# Designing a nanobody against a Rhizobacter aldehyde-activating protein

The target was an aldehyde-activating protein from an unclassified Rhizobacter.

Target sequence: MHQGSCHCGAVRLTLPSTPEVATDCNCSLCRRIGGPWVYFEFGTVTIEGHPGSTEAYVQGDKTLRTIRCRHCGCVTHWEPIDVKAGARHGVHLGNFDPRLIASVRVRKFDGADTWKFLDE

Starting nanobody, numbered sequentially along the chain: QVQLQESGGGLVQAGGSLRLTCALSERSYNLLAVGWFRQPPGKEREFVASLMLFDVGGHYTDSVKGRFTISRDNAENTLYLQMNSLKTEDTAVYYCAARSLDSTSSRGGADYWGQGTQVTVSS

Every structure and binding outcome here was computed, and none was measured.

## 1. p.Phe54Leu

In the p.Phe54Leu variant, predicted recognition of the target improved over the starting nanobody. In CDR2, phenylalanine had reached target Cys27, Leu29, Cys30, Trp37, Leu64, Thr66 and Trp78. Leucine kept only Leu29, Trp37, Leu64 and Trp78, while binder Asp55 settled against target Cys27. Perhaps the smaller side chain fitted this hydrophobic patch more comfortably. This became the working design.

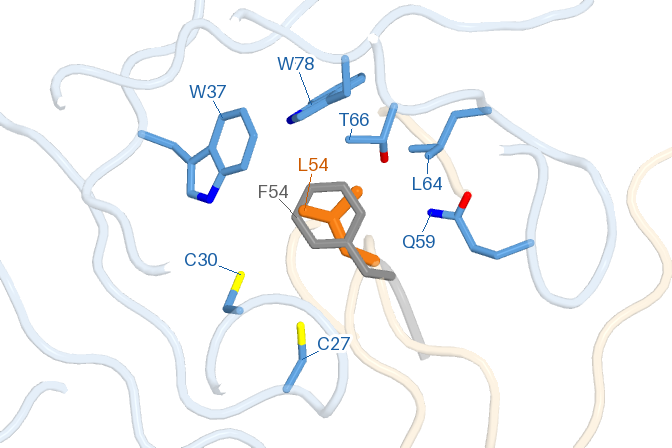
Binder p.Phe54Leu, old side chain gray and new orange, with target residues including Trp37, Leu64 and Trp78 in blue. These views use one predicted model apiece and draw its polar contacts as dashes; the text counts only contacts that most of the models share.

## 2. p.Ser106Gly

With p.Ser106Gly in place, the binder roughly matched the working design in predicted binding. Serine and glycine alike only grazed target Lys116 and Phe117, suggesting that this CDR3 side chain contributed little. We kept serine.

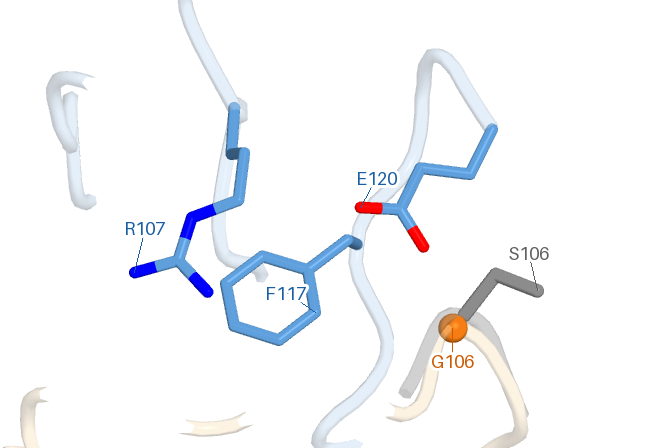
Binder p.Ser106Gly near target Arg107, Phe117 and Glu120.

## 3. p.Ser50Val + p.Ala97Tyr + p.Gly109Phe

Introducing p.Ser50Val + p.Ala97Tyr + p.Gly109Phe lowered predicted binding sharply. Binder Ser50 and Ala97 had lain against target Trp115, and Gly109 had hydrogen-bonded, backbone to backbone, with target Thr114. Larger side chains may have crowded that loop, but the variant could not be placed reliably, so the cause stayed uncertain.

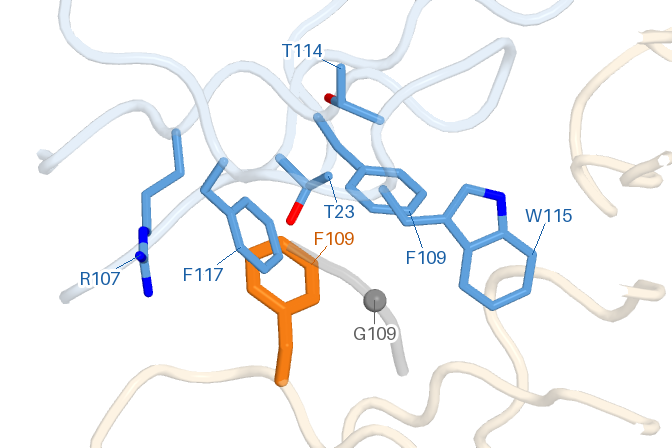
Binder p.Gly109Phe, overlaid on the earlier design's pose, near target Phe109, Thr114 and Trp115.

## 4. p.Leu32Ile + p.Ser106Thr

In our computational screen, p.Leu32Ile + p.Ser106Thr was predicted to weaken binding. Leu32 in CDR1 had rested on target Thr23, Phe109 and Phe117, and isoleucine, branching nearer the backbone, lost Phe117. Binder position 106 remained peripheral. The lost aromatic contact seemed the likelier cause, though neither mutation was tested alone.

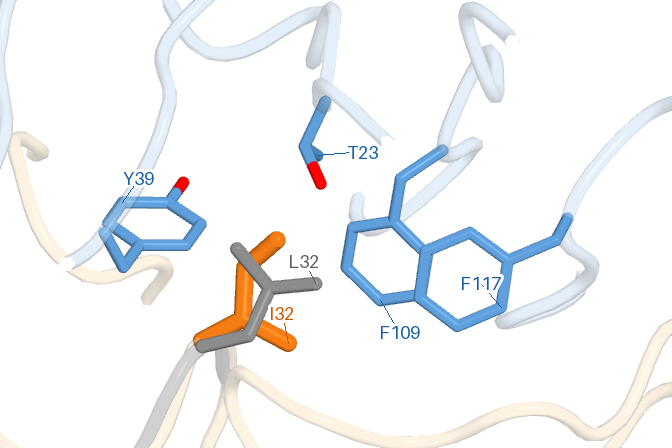
Binder p.Leu32Ile beside target Thr23, Phe109 and Phe117.

## 5. p.Arg27Met

The predicted binding call for p.Arg27Met was essentially no change. Methionine in CDR1 kept arginine's packing against target Lys84 without the neighboring positive charge. Any relief may have been offset elsewhere, since binder Gly109 lost its bond to target Thr114. Arginine stayed.

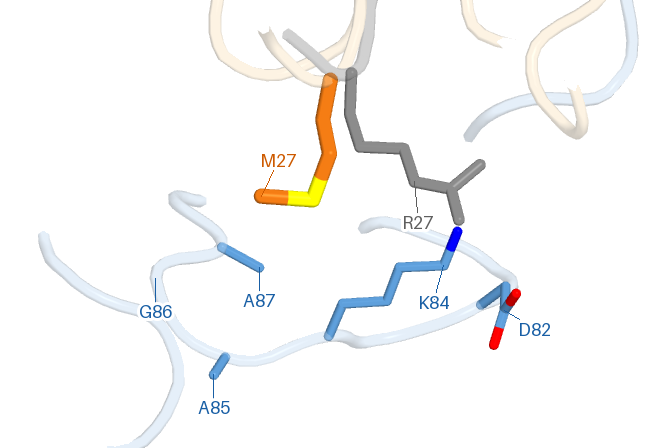
Binder p.Arg27Met beside the target loop around Lys84.

## 6. p.Asn30Ser + p.Ser50Arg + p.Leu53Met

In the p.Asn30Ser + p.Ser50Arg + p.Leu53Met variant, modelled recognition was far poorer than in the working design. Binder residue 30 switched its hydrogen bond from the backbone of target Arg88 to Gly86, and Met53 kept leucine's partners. Arg50 spread across target Gly111, Ala112, Asp113 and Trp115, yet binder Tyr29 lost target Pro80 and Asp82. Extra bulk may have shifted the pose.

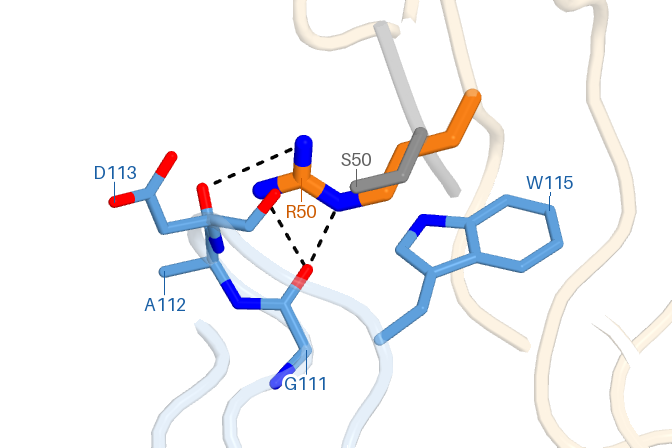
Binder p.Ser50Arg against target Gly111, Ala112, Asp113 and Trp115.

## 7. p.Ala33Gly + p.Arg107Asn + p.Gly108Lys

With p.Ala33Gly + p.Arg107Asn + p.Gly108Lys in place, the binder was predicted to perform about as well as the working design. Gly33 gave up alanine's packing on target Phe109 and Trp115. In CDR3, Asn107 gained a hydrogen bond to the backbone of target Phe117, while Lys108 found no lasting partner. Gains and losses apparently balanced, and none was carried forward.

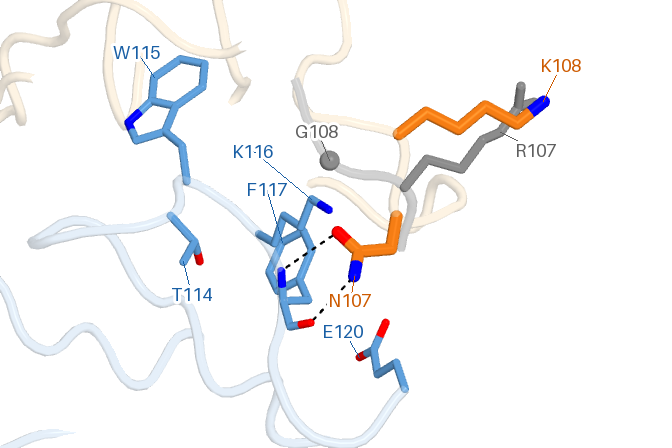
Binder p.Arg107Asn + p.Gly108Lys near target Trp115, Lys116 and Phe117.

## 8. p.Asp55Thr

Introducing p.Asp55Thr lowered predicted binding. In CDR2, aspartate had packed against target Cys27 and hydrogen-bonded to the side chain and backbone of target Ser28. Threonine lost those bonds, probably because its shorter reach and hydroxyl could not replace a carboxylate.

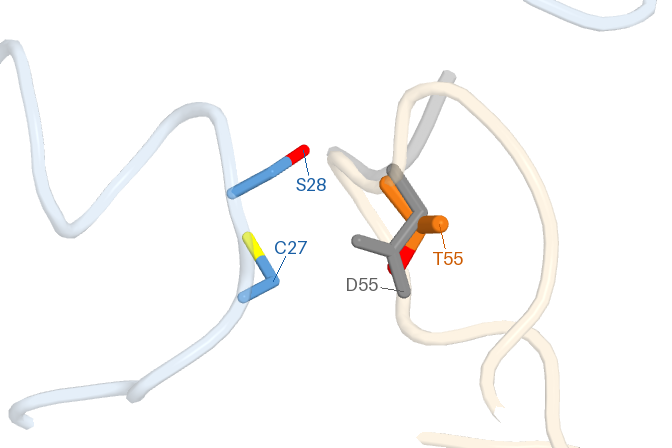
Binder p.Asp55Thr beside target Cys27 and Ser28.

## 9. p.Leu53Asn + p.Gly108Trp

Our screen predicted that p.Leu53Asn + p.Gly108Trp would strengthen binding. Asn53 withdrew from leucine's close contact with target Leu64 and Trp78. Trp108 lay against target Lys116, which glycine had only brushed, and binder Arg99 regained target Phe117. An indole ring suits lysine's long side chain, though we could not separate the mutations' effects. Both entered the working design.

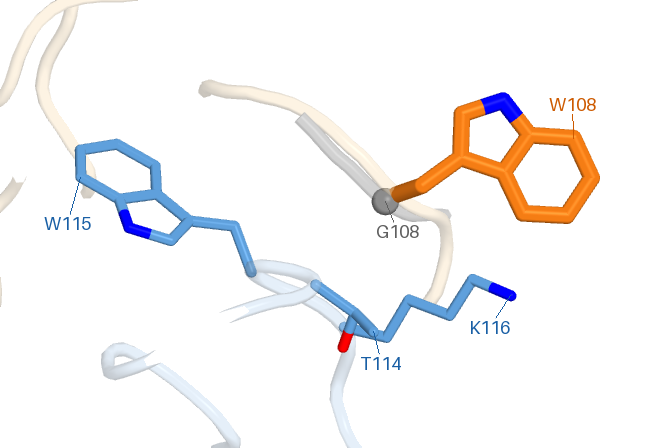
Binder p.Gly108Trp beside target Thr114, Trp115 and Lys116.

## 10. p.Ser100Asp

The computed binding call for p.Ser100Asp was a loss. Serine in CDR3 had lacked a steady partner, whereas aspartate formed a salt bridge with target Arg88. But binder Asp102 already paired with that arginine, so the acids may have competed or repelled each other. Binder Tyr29 also slipped off target Pro80.

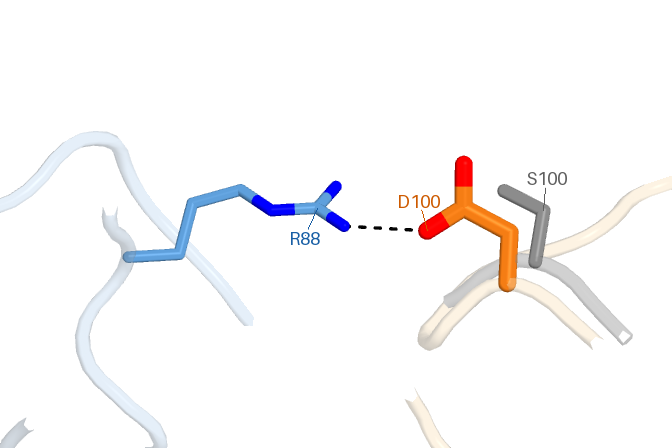
Binder p.Ser100Asp beside target Arg88.

## 11. p.Val34Met + p.Ser100Asp + p.Asp102Gln

In the p.Val34Met + p.Ser100Asp + p.Asp102Gln variant, predicted recognition improved over the working design. Asp100 again bridged to target Arg88, but now neutral Gln102 hydrogen-bonded to that arginine and packed against target Tyr39. Met34, like valine, only skimmed target Trp115. Since Asp100 alone had hurt, its context evidently mattered, plausibly through removal of the neighboring charge. We carried all three forward.

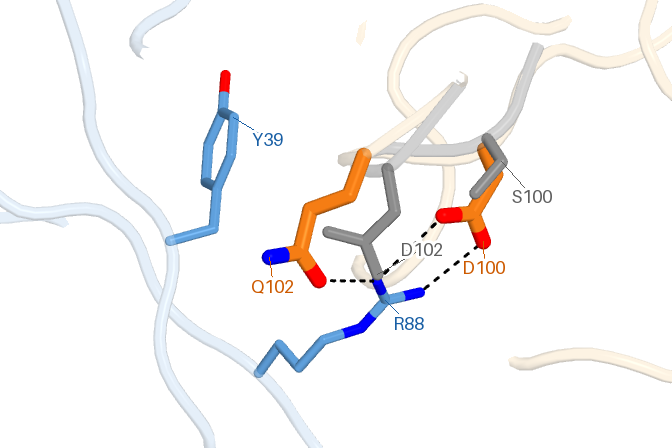
Binder p.Ser100Asp + p.Asp102Gln with target Tyr39 and Arg88.

## 12. p.Tyr29Phe + p.Arg99Ile + p.Asp100Ser

With p.Tyr29Phe + p.Arg99Ile + p.Asp100Ser in place, the binder fell far below the working design in predicted binding. Tyr29 in CDR1 had packed against target Thr63, Pro80 and Ala87 and hydrogen-bonded to the backbone of Asp82 and Lys84. Phenylalanine, lacking the hydroxyl, rested only on Gly86. Ile99 lost target Phe109, Phe117 and the hydrogen bond to Trp115, and Ser100 lost the salt bridge. Any of these could have contributed.

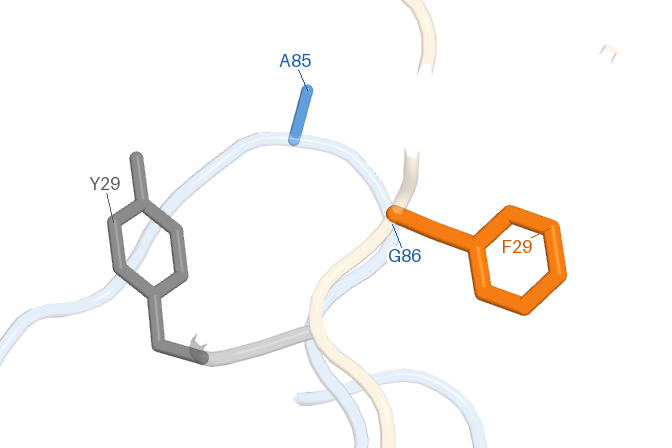
Binder p.Tyr29Phe near target Ala85 and Gly86, with the old binder overlaid on the new pose.

## 13. p.Tyr29Phe + p.Ser103Ala

Introducing p.Tyr29Phe + p.Ser103Ala greatly lowered predicted binding, and no trustworthy pose emerged. Ser103 in CDR3 had touched target Phe117 and bonded to target Arg107 through backbone, which alanine could in principle preserve. Suspicion therefore fell again on the tyrosine hydroxyl, although its removal was never tested alone.

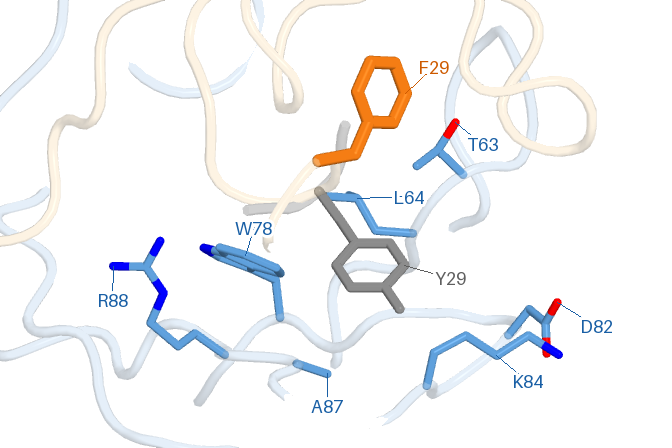
Binder p.Tyr29Phe, overlaid on the earlier design's pose, near target Thr63, Asp82 and Lys84.

## 14. p.Arg99Trp + p.Gln102Tyr

In our screen, p.Arg99Trp + p.Gln102Tyr was predicted to weaken binding severely. Trp99 still packed against target Phe109 and Trp115 but lost Phe117 and arginine's hydrogen bond to the Trp115 backbone. Tyr102 contacted target Tyr39 and Arg88 without glutamine's bond to the latter. Rigid rings may have been poor substitutes for flexible polar chains here.

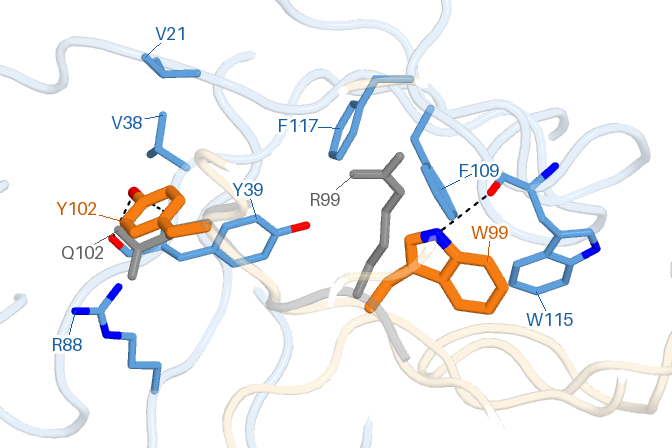
Binder p.Arg99Trp + p.Gln102Tyr among target Tyr39, Arg88, Phe109, Trp115 and Phe117.

## 15. p.Arg27Leu + p.Ser50Val + p.Asp55Trp

The modelled binding call for p.Arg27Leu + p.Ser50Val + p.Asp55Trp was a large loss. Leu27 kept target Lys84 and added Ala87. However, Val50 lost serine's hydrogen bond to target Gly111, Trp55 lost aspartate's bonds to target Ser28, and framework Phe47 left target Ala112 and Asp113. Hydrophobic packing apparently could not replace the polar anchors.

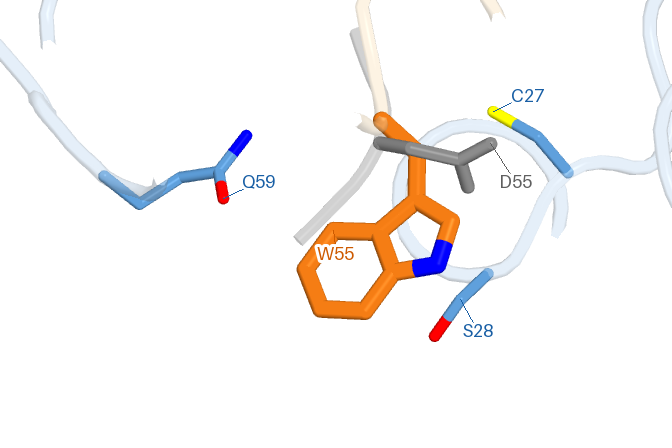
Binder p.Asp55Trp beside target Cys27, Ser28 and Gln59.

## 16. p.Asn53Ile + p.Gln102Asp + p.Trp108Gly

In the p.Asn53Ile + p.Gln102Asp + p.Trp108Gly variant, predicted recognition was far poorer than in the working design. Ile53 added target Leu64 to asparagine's contact with Trp78, but Gly108 surrendered tryptophan's hold on target Thr114 and Lys116. Asp102 paired with target Arg88 while binder Asp100 lost its bridge, again suggesting competition between the acids.

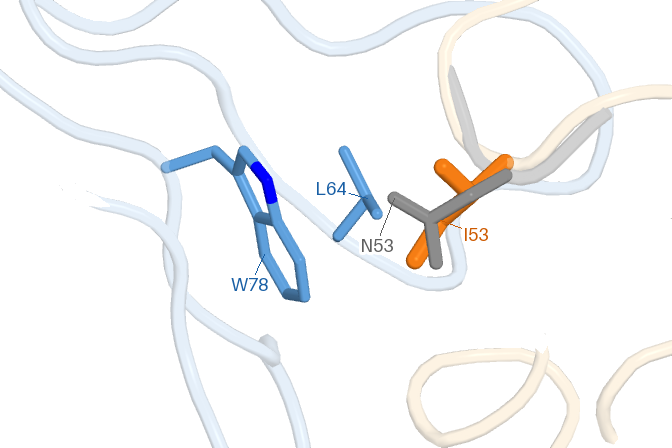
Binder p.Asn53Ile beside target Leu64 and Trp78.

## The final design and what the target wants

Design 11 was the best, with a confidently modelled interface and far better predicted binding than the start. It carried p.Val34Met + p.Leu53Asn + p.Phe54Leu + p.Ser100Asp + p.Asp102Gln + p.Gly108Trp.

Final sequence: QVQLQESGGGLVQAGGSLRLTCALSERSYNLLAMGWFRQPPGKEREFVASLMNLDVGGHYTDSVKGRFTISRDNAENTLYLQMNSLKTEDTAVYYCAARDLQSTSSRWGADYWGQGTQVTVSS

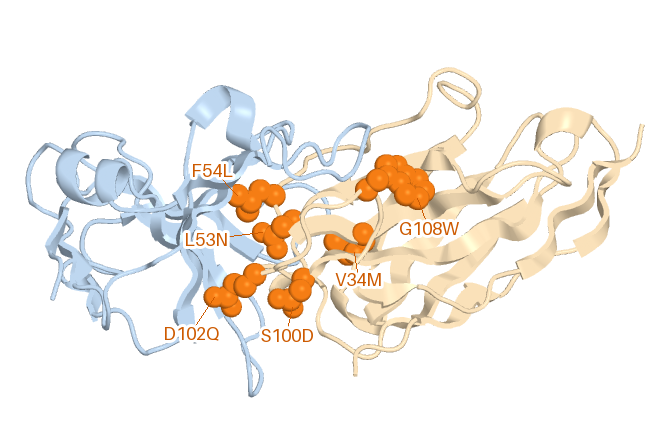
The final complex, target pale blue and binder pale orange, with side chains that differ from the start as orange spheres.

Around target Phe109, Trp115 and Phe117, the predictions favored binder Leu32, a flexible, hydrogen-bonding Arg99 and small residues at 50 and 97, with Trp108 against target Lys116. On the hydrophobic patch around target Trp37, Leu64 and Trp78, they preferred leucine to phenylalanine at binder position 54.

They also favored polar anchors: binder Tyr29 for the backbone of target Asp82 and Lys84, Asp55 for target Ser28, and Asp100 with a neutral Gln102 for target Arg88. Much of this evidence came from combined mutations. Taken together, the predictions argued against adding bulk at binder positions 50 and 97, trading hydrogen bonds for hydrophobic contact, and placing acids at both 100 and 102.